# Designing an antibody Fv against a DUF4307 protein

The target is a DUF4307 domain-containing protein from Actinomycetota, and the sequence used here may be just one domain of it. The antibody's site lies mostly on beta strands, where charged and polar side chains mix with hydrophobic ones.

Target sequence: MTIDVSAEDEADSRPRLSARAWWAVSAGLAVLIALSSWWGWTVAHQPVRWQDVGFKIISPTQARVTYDVFLYSESPVTCHLRALNTRYDEVGVATQHIDPAAGKAQRLTVTLATTEEATTAVVHYCEASS

Starting design: VH: QVQLQESGAEVMKPGASVKISCKATGYSITDYLMEWVKQRPGHGLEWIGEIDVEYGIIYYNEKFKGKATFTADTSSNTAYMQLSSLTSEDSAVYYCARFDGDHAYWGQGTTLTVSS VL: DIELTQSPATLSVTPGDSVSLSCRASQSVDIILHWYQQKSHESPRLLIKYATKLQSGIPSRFSGSGSGTDFTLSINSVETEDFGMYFCQQETVLPFTFGGGTKLEIK

Predicted starting complex, target first:
């Protein structure tokens, strides 16, 4: 007679969560799903994306950067560009306003004035104003 | 001393093609971008585009895509612009130039006349 | 494309007068705006670079001011050799663009 109780207990003796423990695990999982969904929603709804295409050092006083910008909202967008020397000092900066009438995906080439010869030029970041 | 010497004036018929040369002296065309500019009376100056000879990268103004073609010959230190399917709208003075932030060097200009 | 609007289209002056030429950009070009002079049948000549910097070999009666969208070329006491066309150019964003020009002519 003991084995029937033991067999059923042994079949159920693997960690089974109590109703309270089961709700706690489920709530924790729901929170993680909600946070992941929130994080995924914020990434998917970024109003602007960009990528560097290339750069050229024109002279000791000029650098040039080519980049792509992708507009996902109608908010005004501003891109911030920088030129760096070998020590990663900013030797030039520029701000470029993105005209949405030129399209939702644009390739722009922008010149930066530099105080000394740069070794690289990049898009620092783009932002949408609200 | 930096100089840009362009080819001589051209008179062409509609539908033809023309190739304008720009010989650089005093520097290598692989060291600086070469710019091309169109000037028509009443239309001012229009930037046609540029060539980076070192990397073979060309940027055309959208207005001139399909019209202008840039090439270069490093052994003769000469840049070229070909204009195709000529029309009367292409009658202008064409410049090659180097804009490097410190100086602006211009060729003497090539007058193109397109008439039937 | 960045549109550069120059005004006035024509200035008629007497030698010795002082003048100002205006260039307005449709969007900010920061300071990468240059001024050129072009006389009849000649190539453009650079006068002012980066809005305010006088090119070597250019007389000090020429000066430039402005940033962003509004730029001014000033000629203090115009001389007879100064008559001709004046253009602004932006190099901030490709395609490069030029202003329509201001003709400086003798009254």
């Amino acid at each position: 007679m003991t084995i029937d109780v033991s067999a059923e207990d042994e079949a159920d003796s693997r960690p089974r969560l109590s109703a309270r423990a089961w709700w706690a695990v489920s709530a924790g999982l729901a929170v993680l799903i909600a946070l992941s969904s929130w994080w995924g929603w914020t990434v998917a709804h970024q109003p602007v994306r960009w990528q560097d295409v290339g750069f050229k050092i024109i002279s000791p006083t000029q650098a040039r950067v080519t980049y792509d910008v992708f507009l996902y909202s109608e908010s005004p967008v501003t891109c911030h560009l920088r030129a760096l020397n070998t020590r990663y000092d900013e030797v030039g900066v520029a701000t470029q306003h993105i005209d949405p009438a030129a399209g939702k995906a644009q390739r722009l080439t922008v010149t930066l004035a530099t105080t000394e010869e740069a070794t690289t030029a990049v898009v620092h970041y783009c932002e949408a104003s609200s | 001393q930096v100089q840009l010497q362009e080819s001589g004036a051209e008179v062409m018929k509609p539908g033809a093609s023309v190739k304008i040369s720009c010989k650089a002296t005093g520097y290598s065309i692989t060291d600086y971008l070469m710019e091309w500019v169109k000037q028509r009376p009443g239309h001012g100056l229009e930037w046609i585009g540029e060539i980076d000879v070192e990397y073979g990268i060309i940027y055309y103004n959208e207005k001139f895509k399909g019209k202008a073609t840039f090439t270069a010959d490093t052994s003769s230190n000469t840049a070229y612009m070909q204009l195709s399917s000529l029309t009367s709208e292409d009658s202008a003075v064409y410049y090659c130039a180097r804009f490097d932030g410190d100086h602006a060097y211009w060729g003497q200009g090539t007058t193109l006349t397109v008439s039937s | 494309d960045i549109e550069l609007t120059q005004s006035p289209a024509t200035l008629s002056v007497t030698p010795g007068d002082s003048v100002s030429l205006s260039c307005r950009a449709s969007q900010s070009v920061d300071i990468i705006l240059h001024w050129y002079q072009q006389k009849s049948h000649e190539s453009p000549r650079l006068l002012i670079k980066y809005a305010t910097k006088l090119q070597s070999g250019i007389p000090s009666r020429f000066s430039g001011s402005g940033s962003g969208t509004d730029f001014t070329l000033s000629i203090n006491s115009v001389e007879t050799e100064d008559f001709g066309m004046y253009f602004c150019q932006q190099e901030t964003v490709l395609p490069f663009t030029f202003g329509g020009g201001t003709k400086l002519e003798i009254k």

Every structure and outcome here is a computer prediction, and none comes from an experiment. H: and L: mark the antibody's heavy and light chains, numbered sequentially along each chain, and residues without a prefix belong to the target.

In the starting model, H:Asp52 forms a salt bridge with Lys56, and H:Glu50 forms one with Arg64. H:Leu33 rests against Lys56 and Ile58, while H:Asp100 hydrogen-bonds to Ser59 through the backbone. The light chain meets Thr61, Gln62 and the strand running from Thr109 to Ala113. Each trial is built on, and compared with, the best design so far: the baseline.

## Trial 1: H:D102Y/L:Y50Q/L:E91Q/L:L94N

This combination is a much poorer predicted binder. In the baseline, L:Tyr50 and L:Glu91 both hydrogen-bond to Gln62, L:Leu94 lies against Thr109, and H:Asp102 only grazes Pro60 and Thr61. Trading a ring and a leucine for amides may sacrifice packing, but the variant has no reliable pose in which to check.

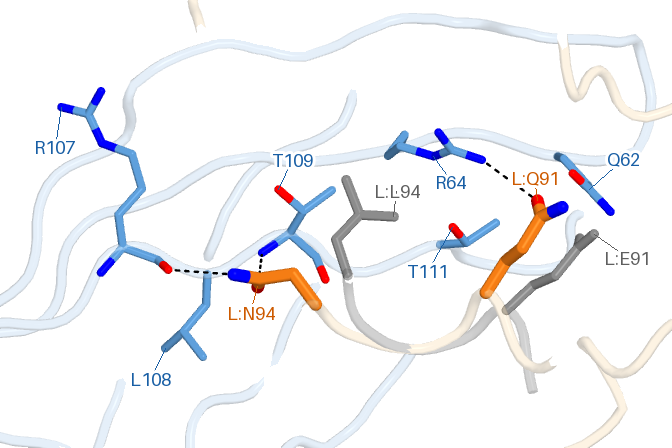
L:L94N and L:E91Q near Gln62, Thr109 and Thr111, with old side chains in gray, new ones in orange and target residues in blue. Throughout, dashed lines are the polar contacts of just the one model drawn; the description keeps to bonds found in a majority of the models.

## Trial 2: H:L33F/H:E54S/H:D102I/L:L94N

The variant is inferior by the score. H:Leu33 in CDR-H1 and L:Leu94 in CDR-L3 both pack on the target, whereas the two acids being replaced hardly reach it. A bulkier ring beside Ile58 or a polar amide beside Thr109 could be responsible, though the placement is too uncertain to tell.

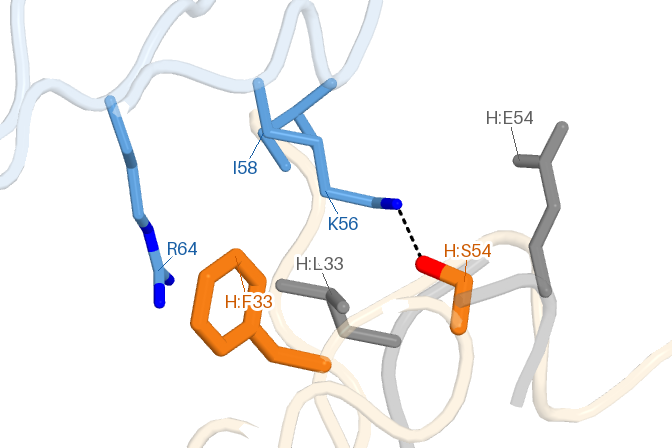
H:L33F and H:E54S, shown with Lys56, Ile58 and Arg64.

## Trial 3: L:I32E

This single mutation makes a far poorer predicted binder. L:Ile32, in CDR-L1, sits against Thr111, Leu112 and Ala113. No dependable pose emerges, but in this background the likely cost is losing hydrophobic packing and bringing a charge to an uncharged patch.

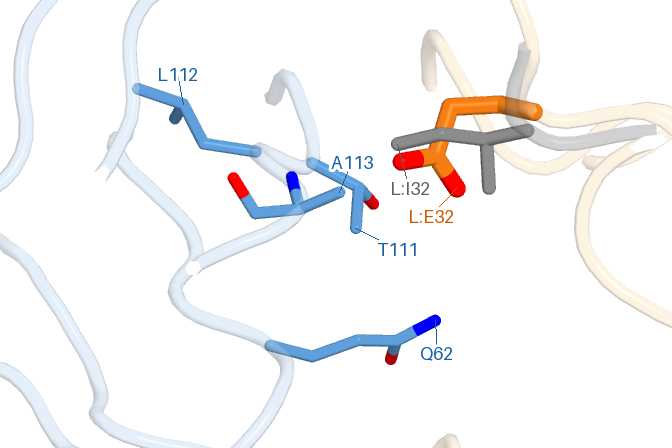
L:I32E laid onto the baseline pose, near Thr111, Leu112 and Ala113.

## Trial 4: H:Y59F/H:D100S/L:S28I/L:E91I

By the score, this set is inferior to the baseline. Isoleucine cannot reproduce L:Glu91's side-chain hydrogen bond to Gln62, and serine might alter how CDR-H3 meets Ser59. H:Tyr59 only brushes Thr109, and L:Ser28 has no steady contact. Without a trustworthy pose, no single mutation can be blamed.

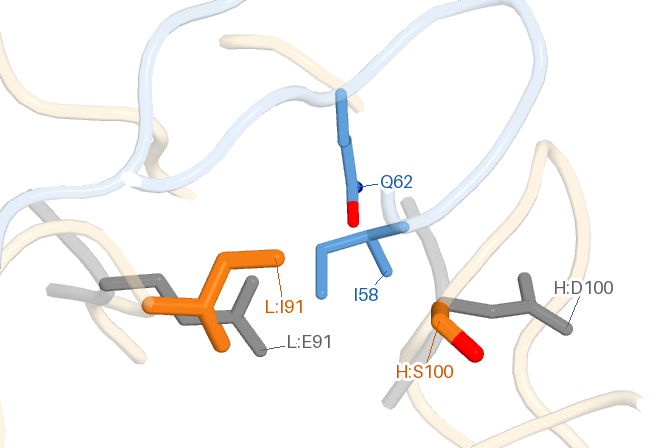
H:D100S and L:E91I, shown with Ile58 and Gln62.

## Trial 5: L:Y50T

Threonine here gives a poorer predicted binder. L:Tyr50, in CDR-L2, hydrogen-bonds to Thr61 and Gln62 and also packs on Gln62. Threonine keeps a hydroxyl but probably lacks the reach and surface to do the same job, although its position is uncertain.

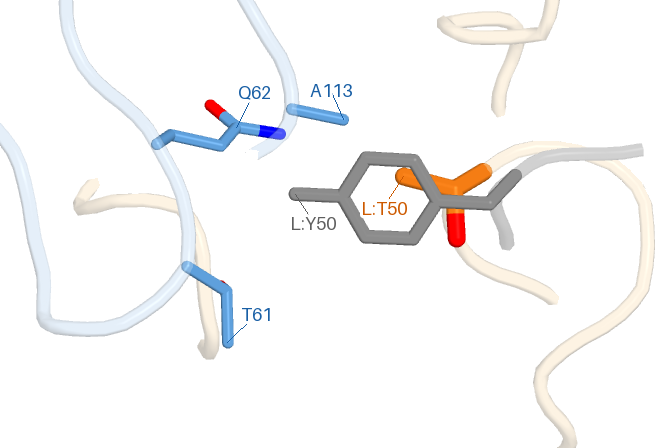
L:Y50T near Thr61, Gln62 and Ala113.

## Trial 6: H:E50Q/L:Y50F/L:E91V/L:L94I

Together these mutations are far inferior by the score. They remove the charge that pairs H:Glu50 with Arg64, strip the polar groups facing Gln62, and reshape the leucine on Thr109. The combined loss of polar contacts is a plausible cause, but the model settles on no convincing pose.

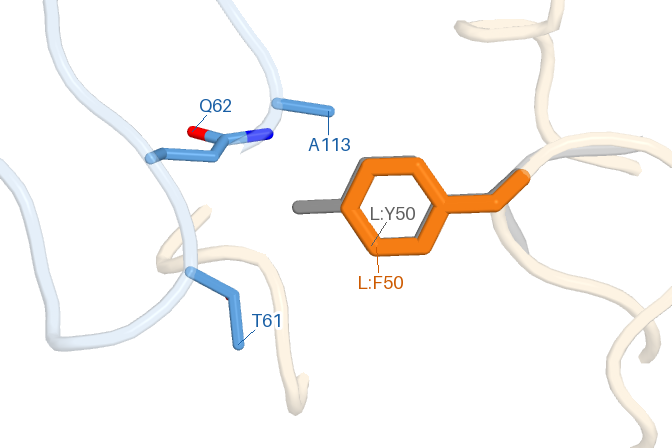
L:Y50F overlaid on the baseline pose, with Thr61, Gln62 and Ala113.

## Trial 7: H:D52S/H:Y55F/L:S28T/L:T92N

The result is a much poorer predicted binder, with no reliable placement. H:Asp52 gives up the charge behind its salt bridge to Lys56, which makes it a natural suspect. L:Thr92, whose backbone pairs with that of Thr111, changes too, while the other positions make little or no contact.

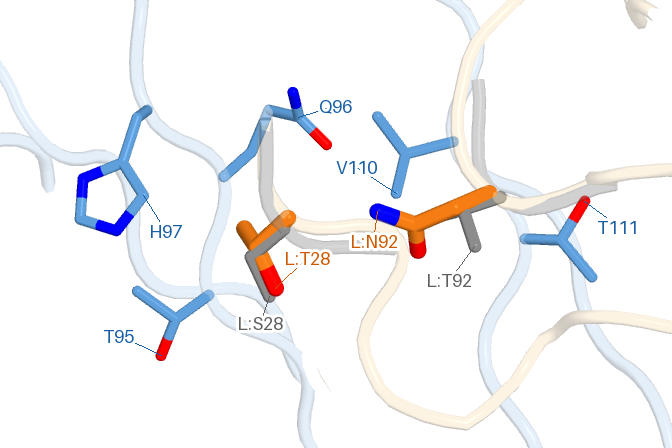
L:T92N and L:S28T laid onto the baseline pose, near Thr95, Gln96, His97, Val110 and Thr111.

## Trial 8: H:D52G

On its own, this mutation is far inferior by the score. Glycine can neither pack on Lys56 nor balance its charge, and it may loosen CDR-H2. The pose is uncertain, but this result and the previous one both suggest that the aspartate is an anchor.

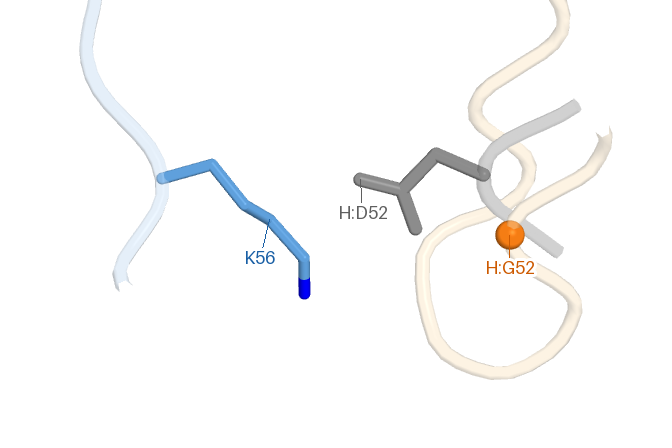
H:D52G beside Lys56.

## Trial 9: H:I57D/L:I32E/L:E91L/L:T92F

This combination is a better predicted binder and becomes the baseline. H:Ile57 had no steady contact, but H:Asp57 forms a salt bridge with Lys56. L:Phe92 keeps the backbone pairing with Thr111 and spreads its ring over Ala94, Thr95, Gln96 and Val110. L:Glu32 exchanges isoleucine's packing for a hydrogen bond to the Ala113 backbone, and L:Leu94 gains contact with Arg64.

There are losses too. L:Leu91 lacks glutamate's hydrogen bonds to Gln62 and Thr111, H:Leu33 no longer packs on Lys56, and L:Tyr50 loses its bond to Thr61 and its packing on Gln62.

L:I32E was very costly alone, so either its companions outweigh it or they change its surroundings. Removing the nearby L:Glu91 charge might help, but this trial cannot divide the credit.

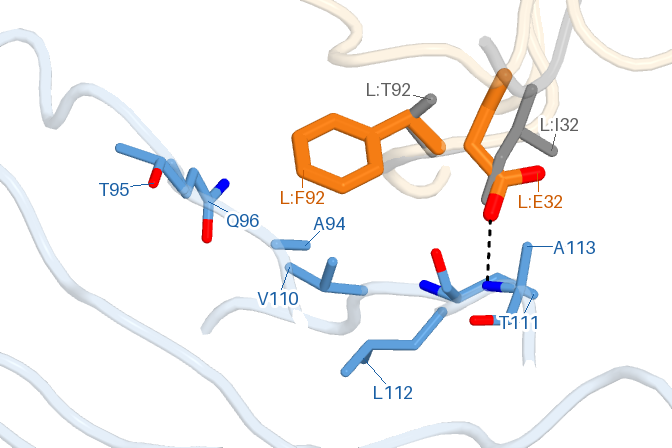
L:T92F and L:I32E, shown with Ala94 to Gln96 and Val110 to Ala113.

## Trial 10: H:L33P/H:F99Y/H:D102K/L:L91S

Against the new baseline, this variant is far inferior by the score. H:Leu33 packs on Ile58, and proline could disturb both that contact and the local backbone. The other positions only skim Gln62, Thr61 and Thr111. No credible pose is available to separate the effects.

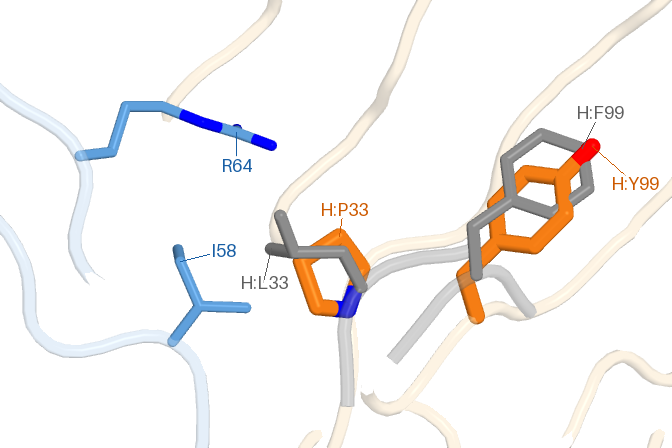
H:L33P and H:F99Y near Ile58 and Arg64.

## Trial 11: H:D57S

Serine at this CDR-H2 position makes a much poorer predicted binder. It cannot form aspartate's salt bridge with Lys56, and the pose becomes unreliable. Because nothing else changes, this is good evidence that the current design depends on H:Asp57, probably for its charge.

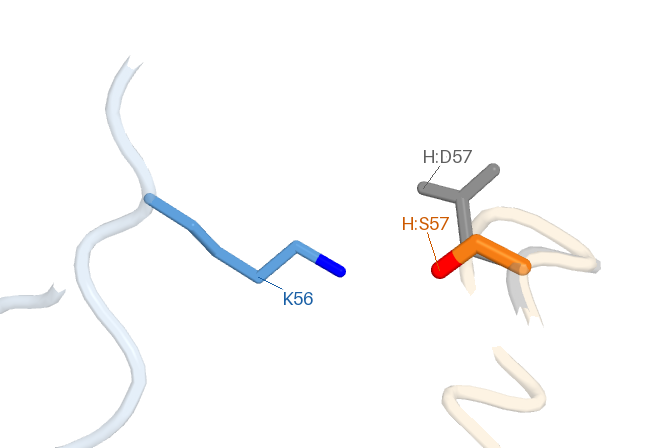
H:D57S laid onto the baseline pose beside Lys56.

## Trial 12: H:F99Q

The glutamine variant is inferior by the score. H:Phe99, in CDR-H3, only grazes Gln62, and its replacement makes similarly faint contact with Ile58, Gln62 and Arg64. Meanwhile, L:Leu94 stops packing on Arg64. The ring may therefore support neighboring loops more than it grips the target.

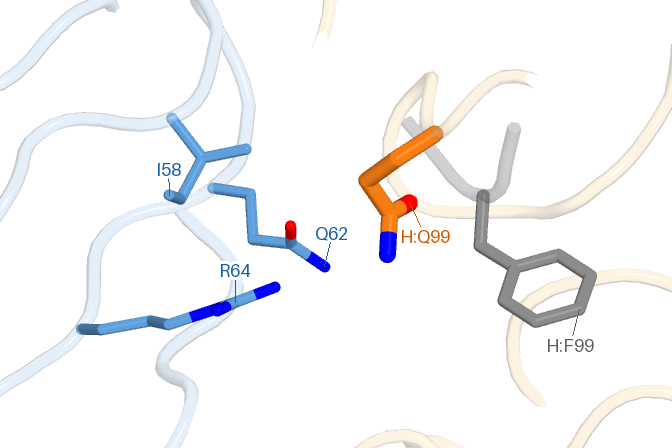
H:F99Q among Ile58, Gln62 and Arg64.

## Trial 13: L:L91F

Phenylalanine yields a better predicted binder, and it is carried forward. Where L:Leu91 only brushed Thr111, L:Phe91 makes a backbone hydrogen bond to it, and L:Glu32 now packs on Thr111 as well. The ring cannot make that bond itself, so it probably helps seat CDR-L3. The original glutamate had such a bond too, so an aromatic is not the only way to get it.

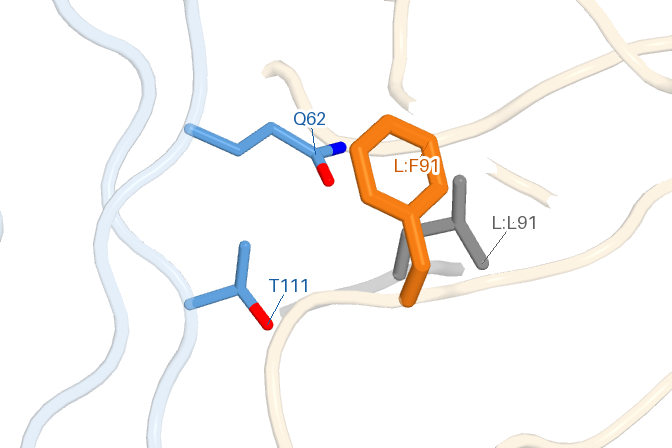
L:L91F near Gln62 and Thr111.

## Trial 14: H:D57R/H:G101Q/L:F91Y/L:V93S

These mutations leave the design far inferior by the score, without a dependable pose. Arginine replaces the salt bridge to Lys56 with likely repulsion, consistent with the H:D57S result. L:Phe91 also gains a hydroxyl, and the lightly contacting H:Gly101 and L:Val93 become polar, so the charge reversal may not act alone.

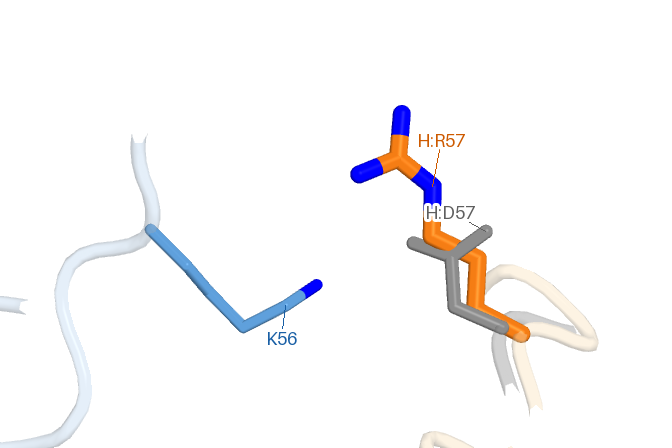
H:D57R overlaid on the baseline pose next to Lys56.

## Trial 15: L:F96I

The isoleucine variant is superior by the score and takes over as the baseline. L:Phe96, in CDR-L3, only skims Arg64 and Thr111, and L:Ile96 skims just Arg64. L:Glu32 also loses its hydrogen bond to Ala113. These contacts do not explain the gain.

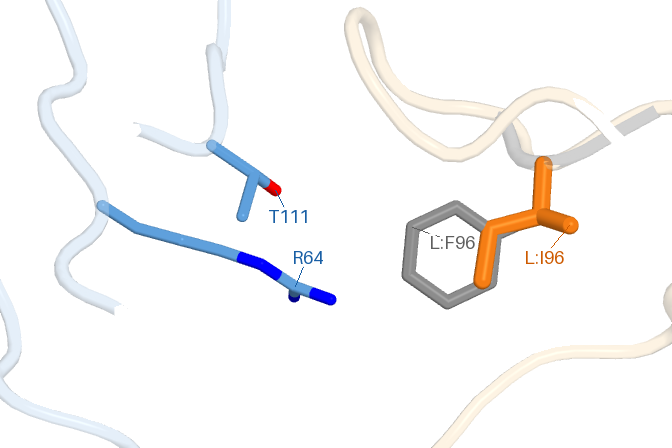
L:F96I, shown with Arg64 and Thr111.

## Trial 16: L:Q27L

Predicted binding is essentially unchanged, so the baseline stays. L:Gln27, in CDR-L1, lightly touches His97 and Asp99. Leucine packs on Asp99, and L:Glu32 regains its bond to Ala113. A hydrophobic group against an acid may offer little, and extra contacts do not guarantee improvement.

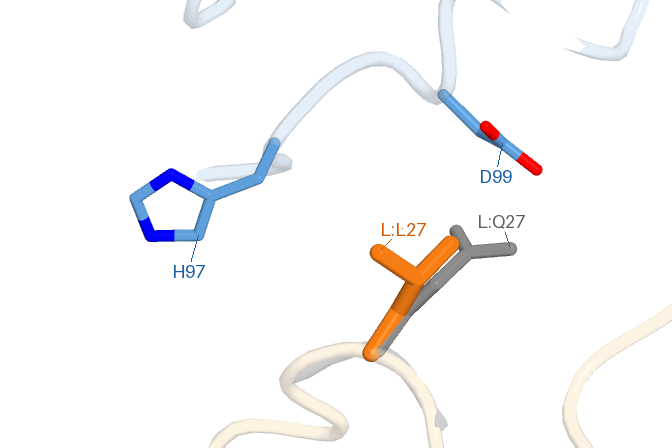
L:Q27L near His97 and Asp99.

## The final design

The best design comes from trial 15 and carries H:I57D/L:I32E/L:E91F/L:T92F/L:F96I. It is a far better predicted binder than the starting design, and its interface is modelled with confidence.

Final design: VH: QVQLQESGAEVMKPGASVKISCKATGYSITDYLMEWVKQRPGHGLEWIGEIDVEYGDIYYNEKFKGKATFTADTSSNTAYMQLSSLTSEDSAVYYCARFDGDHAYWGQGTTLTVSS VL: DIELTQSPATLSVTPGDSVSLSCRASQSVDIELHWYQQKSHESPRLLIKYATKLQSGIPSRFSGSGSGTDFTLSINSVETEDFGMYFCQQFFVLPITFGGGTKLEIK

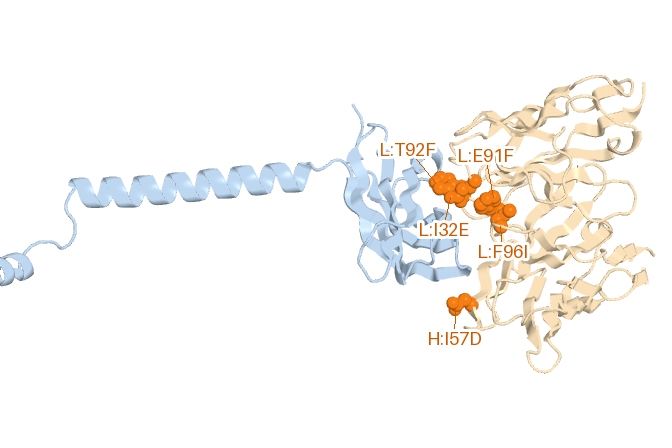
The final complex, with the target in pale blue, the binder in pale orange and side chains that differ from the start as orange spheres.

## What this target wants from a binder

The predictions favor acids facing the target's basic residues. H:Asp52 and H:Asp57 both pair with Lys56, and replacing either alone is very costly. H:Glu50 pairs with Arg64, H:Leu33 covers Ile58 and H:Asp100 meets Ser59 through a backbone hydrogen bond, though none of these is tested in isolation.

On the light chain, the models favor backbone hydrogen bonds from CDR-L3 to Thr109 and Thr111, supported by hydrophobic side chains. L:Phe91 is preferred to leucine, L:Phe92 covers Ala94, Gln96 and Val110, and L:Leu94 lies against Arg64 and Thr109. Isoleucine is preferred to phenylalanine at L:96. L:Tyr50 supplies a long, polar aromatic that bonds to Gln62 and packs on Ala113.

The predictions argue against removing or reversing the negative charges near Lys56, shortening L:Tyr50 to threonine, or swapping H:Phe99 for glutamine. They also warn against adding L:Glu32 by itself, since it appears in an improved design only alongside other mutations.